A tyrosine stands out among the leucines and charged side chains of a mostly helical site on our target, a DUF1492 domain-containing protein from Holdemania. The binder is a nanobody. Every structure and shift in binding described here is computed, not measured.

Target: MNKPLKCREQEGVIRYLTQCYRKSCQRLKLHRFLTPEKKQEHKDQQQCDELTVALYESALEAMPETYREIIVREFLDESADGWFYNYYTKSTFYRLRQRAIHEFMDCLNV

Starting binder: EVQLVESGGGVVQPGGSLRLSCVASRIFIILRDMAWYRQTPGNQRDWLATISSSGSTTYADSVKGRFTVSRDNAKNTVYLQMNSLRPEDTALYYCRDELLGYWGQGTLVTVSS

A model of the two together, with the target as the first chain:
């Protein structure tokens, strides 16, 4: 029987996918400013980046709101240090964080 | 389907203030540059202000010092604080996602005495 991914391993996957999401957003931002000729030359990359963005955001939308907020604040909103102390005990937060990571991985079918 | 929904428009006297809101759904604004535009009848949409994903702001000369754009990523919302309003600010105001170019439906601002 294969062991399930450890929380640390799942966290590594989310960080990688979040970085892919960030890179796709950055490329899409720059794509806007290309000439029409250059836009056509990079059409395949642009479409790939749109799909990456859509997949990541669809996973966030599919999550229960509490878990979604945890993923967004922990992985996307780098200015959110200590945000949870007004809402949760430390032990409760880290239990919910593990659940949120698991839910994100499930929404991606991995 | 992506929606950007503007609100907060209305009728105000010259010199007055309004705060517009733009709430996004089906997209997340946290990594997106967001912008405000306005349009008067018979004209193209004019750019007013942009707020980057990092919070940096830029403004058109016509509104600099009077308008302030801000964002609340937790609420998936962008704001436009409009002060010292003039009759020439009367327009339909739109927010726009600058990543993929989605537009809102607009909110009307009327500045008249």
């Amino acid at each position: 029987m294969n062991k399930p991914l450890k929380c640390r391993e799942q966290e590594g996957v989310i960080r990688y996918l979040t970085q892919c999401y960030r890179k796709s957003c950055q490329r899409l931002k720059l794509h806007r400013f290309l000439t029409p000729e250059k836009k056509q030359e990079h059409k395949d990359q642009q479409q790939c980046d749109e799909l990456t963005v859509a997949l990541y955001e669809s996973a966030l939308e599919a999550m229960p709101e509490t878990y979604r907020e945890i993923i967004v604040r922990e992985f996307l909103d780098e200015s959110a240090d200590g945000w949870f102390y007004n809402y949760y005990t430390k032990s409760t937060f880290y239990r919910l964080r593990q659940r949120a990571i698991h839910e994100f991985m499930d929404c991606l079918n991995v | 389907e992506v929606q950007l929904v503007e609100s907060g428009g209305g009728v105000v006297q010259p010199g007055g203030s309004l705060r517009l809101s733009c709430v996004a759904s089906r997209i997340f604004i946290i990594l997106r540059d967001m912008a405000w535009y306005r349009q008067t009848p018979g004209n193209q949409r004019d750019w007013l202000a942009t707020i980057s994903s990092s919070g940096s702001t830029t403004y058109a000369d016509s509104v600099k010092g009077r308008f302030t754009v801000s964002r609340d990523n937790a609420k998936n919302t962008v704001y436009l604080q409009m002060n010292s309003l003039r009759p020439e600010d009367t327009a339909l105001y739109y927010c726009r996602d600058e990543l993929l170019g989605y537009w809102g439906q607009g909110t009307l601002v009327t500045v008249s005495s």

Residues are numbered sequentially along each chain, not by an antibody scheme. The binder meets the site through its CDR1 and CDR3 loops. Each mutant is built on and compared with the baseline, the best design so far.

## Mutant 1

Is p.Leu100Pro, in CDR3, better, worse or a tie?

Prediction: Far worse. The binder's Leu100 rests against target Leu28 and Glu50, whereas the mutant has no reliable binding pose. Proline shortens the side chain and constrains the backbone, either of which may unsettle the loop.

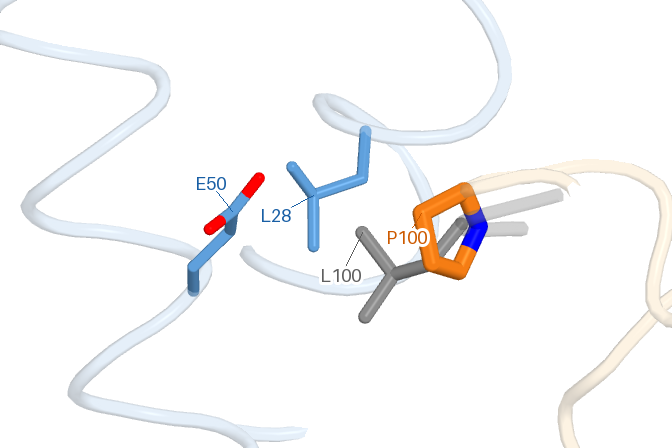
Overlaid on the baseline pose, p.Leu100Pro appears with its old side chain gray, its new one orange, and target Leu28 and Glu50 blue. The close-ups each come from a single predicted structure, whose polar contacts are dashed; the text follows the consensus of the predictions, so the two can differ.

## Mutant 2

Is p.Arg32Asn in CDR1, with p.Leu99Tyr in CDR3, an upgrade?

Prediction: No, a steep downgrade. The binder's Arg32 forms a salt bridge with target Glu57, and its Leu99 nestles against target Cys25, Leu28 and Lys29. Asparagine removes the charge, tyrosine adds bulk, and no dependable pose emerges. Either could be responsible.

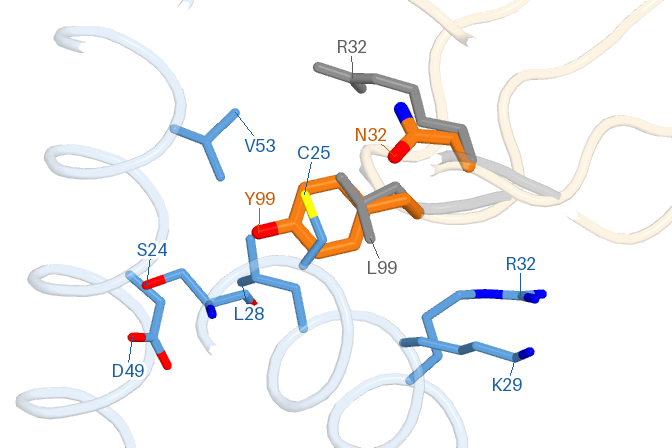
Overlaid on the baseline pose, p.Arg32Asn and p.Leu99Tyr appear near target Cys25, Leu28, Lys29 and Val53.

## Mutant 3

What verdict would you give p.Arg26His with p.Phe28Val, both in CDR1?

Prediction: Unfavorable; binding goes down. Either residue at 26 only grazes target Glu57 and Glu61. Val28 keeps phenylalanine's backbone hydrogen bond to target Glu57 and its packing there and on Leu60, but falls short of Glu61 and Arg68. The missing ring is the likelier cause.

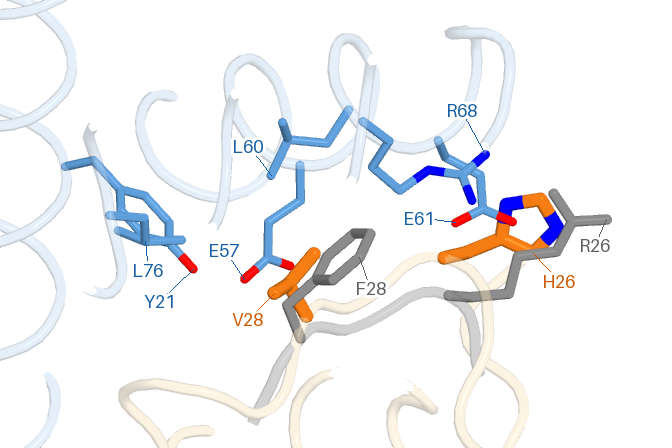
The changes p.Arg26His and p.Phe28Val appear with target Glu57, Leu60, Glu61 and Arg68.

## Mutant 4

Does p.Ile30Val, in CDR1, bind more tightly or more loosely?

Prediction: More tightly. Both side chains lie against target Leu76 and Asp77, but the binder's framework Asn73 now also touches and hydrogen-bonds to Asp77. Trimming one carbon may let the framework settle closer. Val30 joins the baseline.

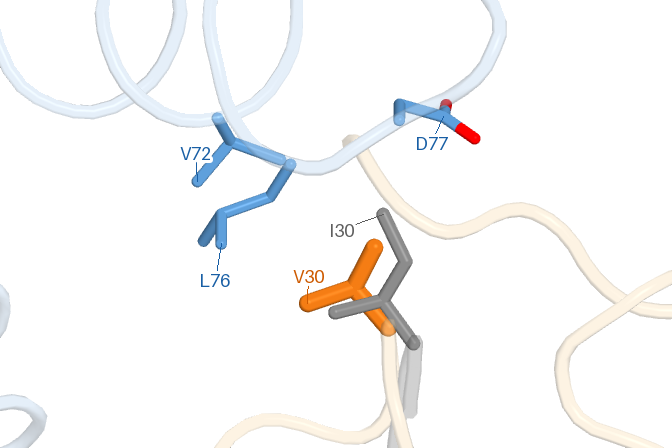
The change p.Ile30Val appears with target Val72, Leu76 and Asp77.

## Mutant 5

How does p.Leu99Val alter the interaction?

Prediction: It is greatly diminished. Leucine reaches target Cys25, Leu28 and Lys29; with valine, the binder cannot be placed reliably. Valine is also hydrophobic, but it is shorter and branches nearer the backbone, so shape seems to matter here.

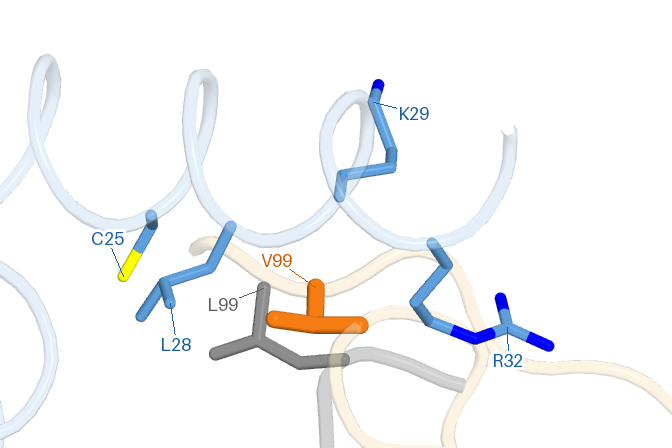
The change p.Leu99Val appears with target Cys25, Leu28 and Lys29.

## Mutant 6

How would you tag p.Arg26Lys with p.Leu31Asn in CDR1: better, worse or tie?

Prediction: Much worse. Lys26, like arginine, merely brushes target Glu57 and Glu61. Leu31 covers target Tyr21, Arg22 and Cys25, while Asn31 loses Arg22. A polar amide probably suits this largely nonpolar patch poorly, though that change is not tested alone.

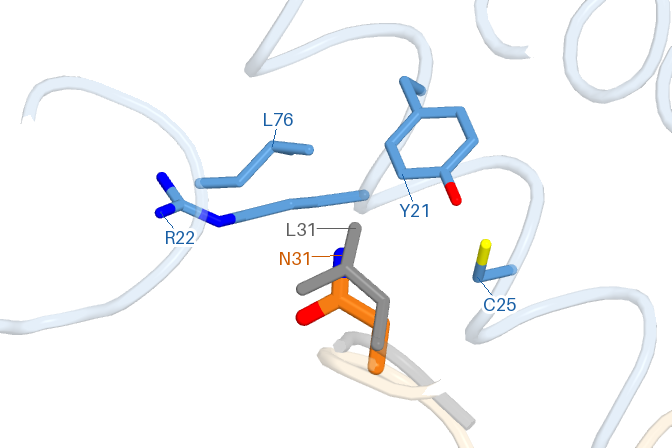
The change p.Leu31Asn appears with target Tyr21, Arg22 and Cys25.

## Mutant 7

Does p.Leu31Phe improve on the baseline?

Prediction: Yes, it is an upgrade. Phenylalanine keeps leucine's contacts with target Tyr21, Arg22 and Cys25 and extends to Thr18 and Leu76. The binder's framework Ala74 also meets target Arg73. A broad nonpolar ring appears to fill the patch more completely, and Phe31 is carried forward.

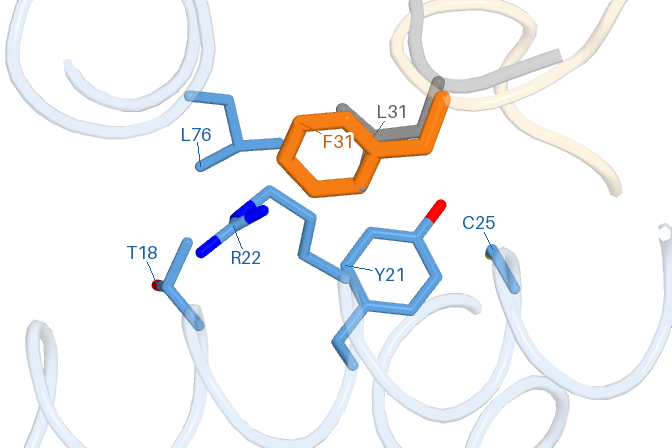
The change p.Leu31Phe appears with target Thr18, Tyr21, Arg22, Cys25 and Leu76.

## Mutant 8

What is your verdict on p.Arg26His with p.Leu100Phe?

Prediction: Favorable; binding goes up. In this baseline, Arg26 leans on target Glu61, and histidine adds a hydrogen bond to that contact. Leu100 now touches only target Glu50, while phenylalanine spans Glu50 and Leu28. Either gain could explain the result, and both changes enter the baseline.

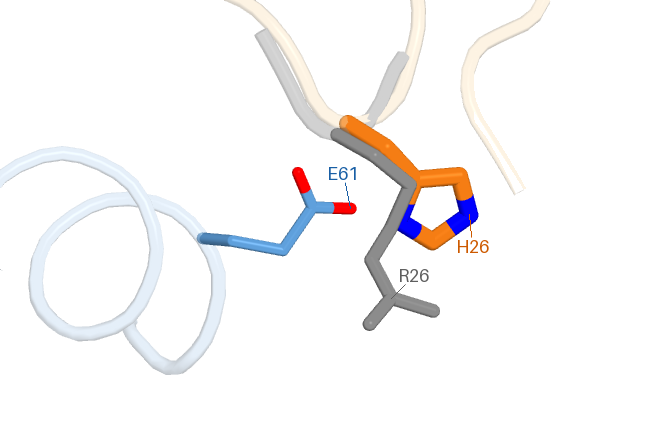
The change p.Arg26His appears with target Glu61.

## Mutant 9

Would p.Val30Phe with p.Phe31Leu hold the target more tightly or more loosely?

Prediction: Far more loosely. Baseline Val30 and Phe31 both touch target Leu76, and the mutant finds no convincing pose. Leu31 is compatible with earlier poses, so crowding by Phe30 may compound the loss of the ring at 31.

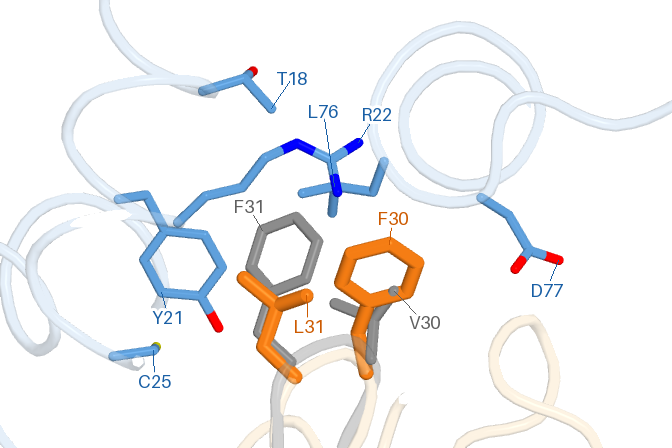
The changes p.Val30Phe and p.Phe31Leu appear with target Tyr21, Cys25, Leu76 and Asp77.

## Mutant 10

What do p.Ile27Asn and p.Phe31His, both in CDR1, do to the interaction?

Prediction: They weaken it sharply, leaving no trustworthy pose. Ile27 only skims target Glu57, whereas Phe31 fills the patch around target Tyr21. Both replacements are more polar, and their effects cannot be separated.

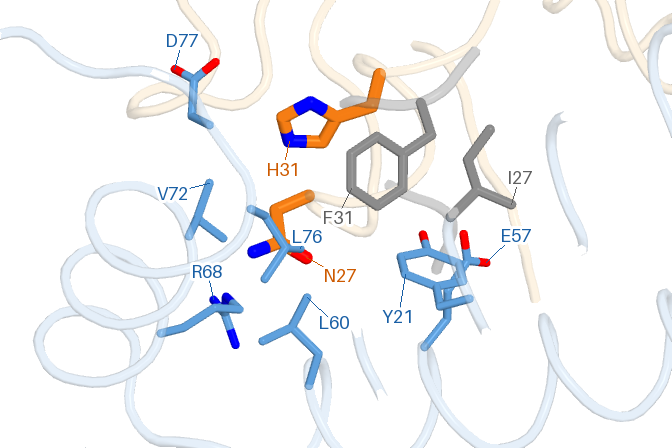
Overlaid on the baseline pose, p.Ile27Asn and p.Phe31His appear near target Tyr21, Glu57, Leu60 and Leu76.

## Mutant 11

Better, worse or tie for p.Phe31Tyr with p.Arg32Ile?

Prediction: Far worse. Tyr31 keeps most of phenylalanine's packing and hydrogen-bonds to the backbone of target Leu76, but loses Thr18. Ile32 gives up the salt bridge to target Glu57 and makes no lasting contact, while the binder's Phe100 leaves target Glu50. The lost charge is a plausible cause, though tyrosine may contribute.

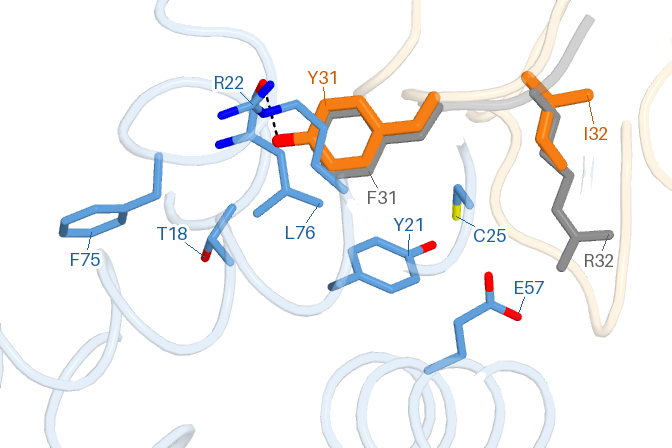
The changes p.Phe31Tyr and p.Arg32Ile appear with target Thr18, Tyr21, Glu57 and Leu76.

## Mutant 12

Is p.Ile27Lys an upgrade?

Prediction: No, a large downgrade, with no reliable pose. Ile27 hardly meets target Glu57, so contacts do not explain this. Isoleucine may instead support the shape of CDR1, which would also fit the result with asparagine.

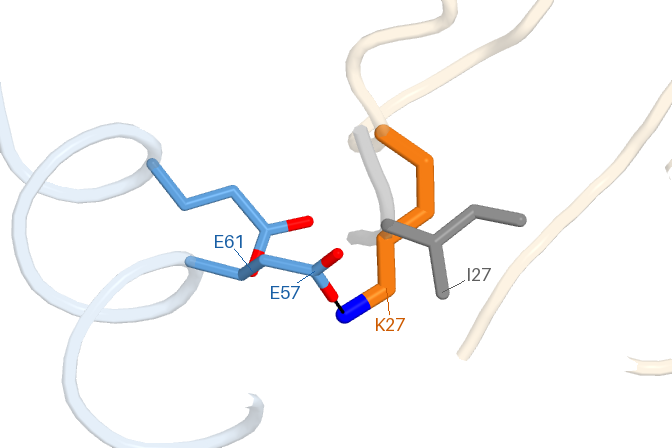
The change p.Ile27Lys appears with target Glu57 and Glu61.

## Mutant 13

How would you judge p.Leu99Trp?

Prediction: Unfavorable; binding falls. Tryptophan keeps leucine's contact with target Lys29, trades Leu28 for Phe33, and adds a backbone hydrogen bond to target Arg32. Other contacts appear, including a salt bridge from binder Asp72 to target Arg73.

However, the binder's His26 stops packing on target Glu61, its Phe28 loses the hydrogen bond to target Glu57, and its Phe31 leaves target Thr18. The bulky ring seems to shift the binder at CDR1's expense.

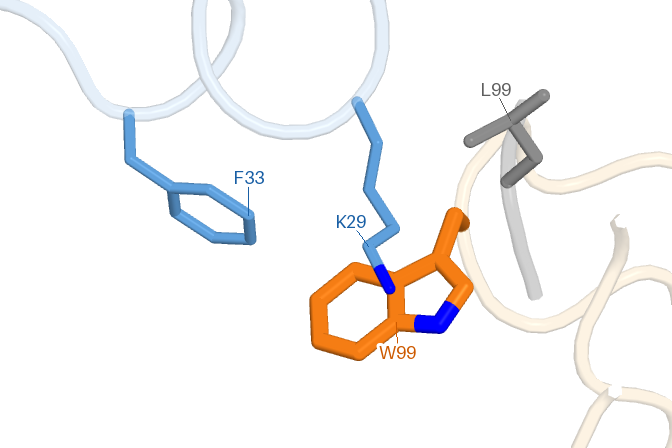
With the baseline binder overlaid on the new pose, p.Leu99Trp appears beside target Lys29 and Phe33.

## Mutant 14

Do p.Val30Ala and p.Arg32Leu tighten or loosen binding?

Prediction: They loosen it greatly, and the binder's placement becomes uncertain. Alanine offers target Leu76 less surface than valine, and leucine cannot replace arginine's salt bridge to target Glu57. Either loss may be decisive.

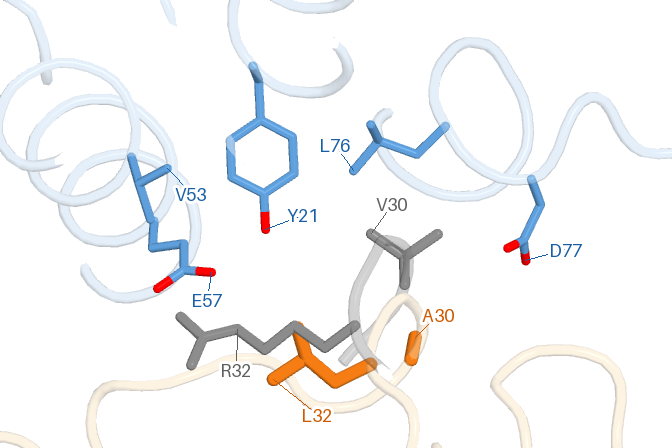
The changes p.Val30Ala and p.Arg32Leu appear with target Glu57, Leu76 and Asp77.

## Mutant 15

How does the interaction respond to p.Val30Leu with p.Phe31Gly?

Prediction: It is strongly diminished. Leu30 keeps valine's contact with target Leu76 and adds Tyr21, but Gly31 only grazes target Tyr21 and Cys25. The longer neighbor apparently cannot make up for the absent ring.

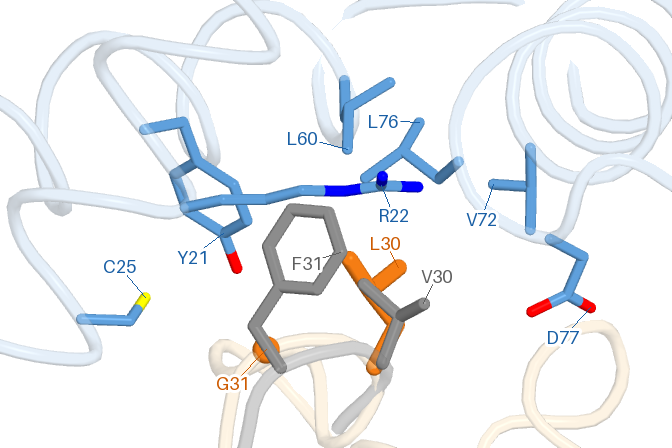
The changes p.Val30Leu and p.Phe31Gly appear with target Tyr21, Arg22, Cys25 and Leu76.

## Mutant 16

Which tag fits p.Phe28Gly with p.Phe31Asn: better, worse or tie?

Prediction: Worse by a wide margin, without a credible pose. The changes remove one ring from around target Leu60 and another from around target Tyr21, probably stripping away much of CDR1's nonpolar packing.

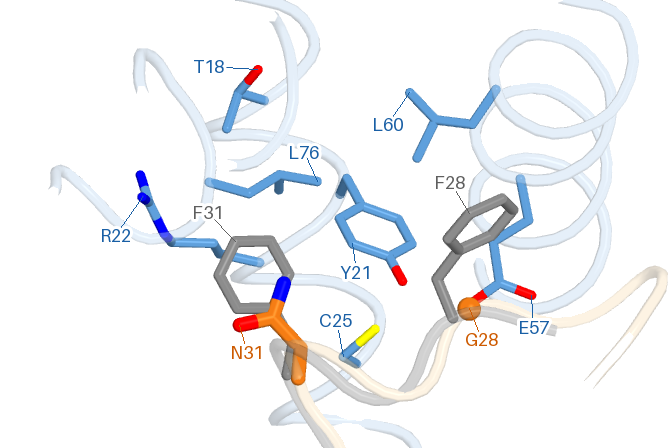
The changes p.Phe28Gly and p.Phe31Asn appear with target Tyr21, Cys25, Glu57 and Leu60.

## What the target wants

The best design is mutant 8, carrying p.Arg26His, p.Ile30Val, p.Leu31Phe and p.Leu100Phe. It is predicted to bind far better than the starting binder, with a confidently modelled interface.

Final binder: EVQLVESGGGVVQPGGSLRLSCVASHIFIVFRDMAWYRQTPGNQRDWLATISSSGSTTYADSVKGRFTVSRDNAKNTVYLQMNSLRPEDTALYYCRDELFGYWGQGTLVTVSS

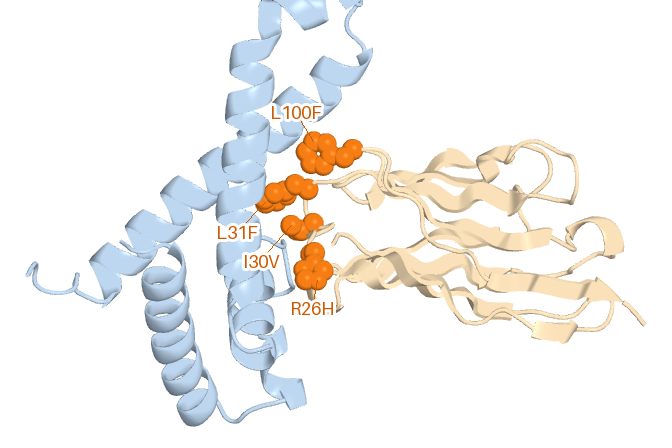
The final complex shows the target in pale blue, the binder in pale orange and the changed side chains as orange spheres.

In CDR1, the predictions favor phenylalanine at 31 against target Tyr21 and Cys25, and a compact valine at 30 beside target Leu76. They also support keeping Phe28 over target Leu60 and Arg32 paired with target Glu57, although neither is changed alone. In CDR3, they favor leucine at 99 against target Leu28 and Lys29. The binder's His26 and Phe100 are favored as a pair.

Around this core, binder Asp33 and Lys75 form modelled salt bridges with target Lys29 and Glu69, respectively, and binder Asn73 hydrogen-bonds to target Asp77.

The predictions argue against proline at 100, valine or tryptophan at 99, and lysine at 27 despite that position's slight contact. With less certainty, they discourage small or polar residues at 31, a smaller side chain at 28, and losing the positive charge at binder position 32.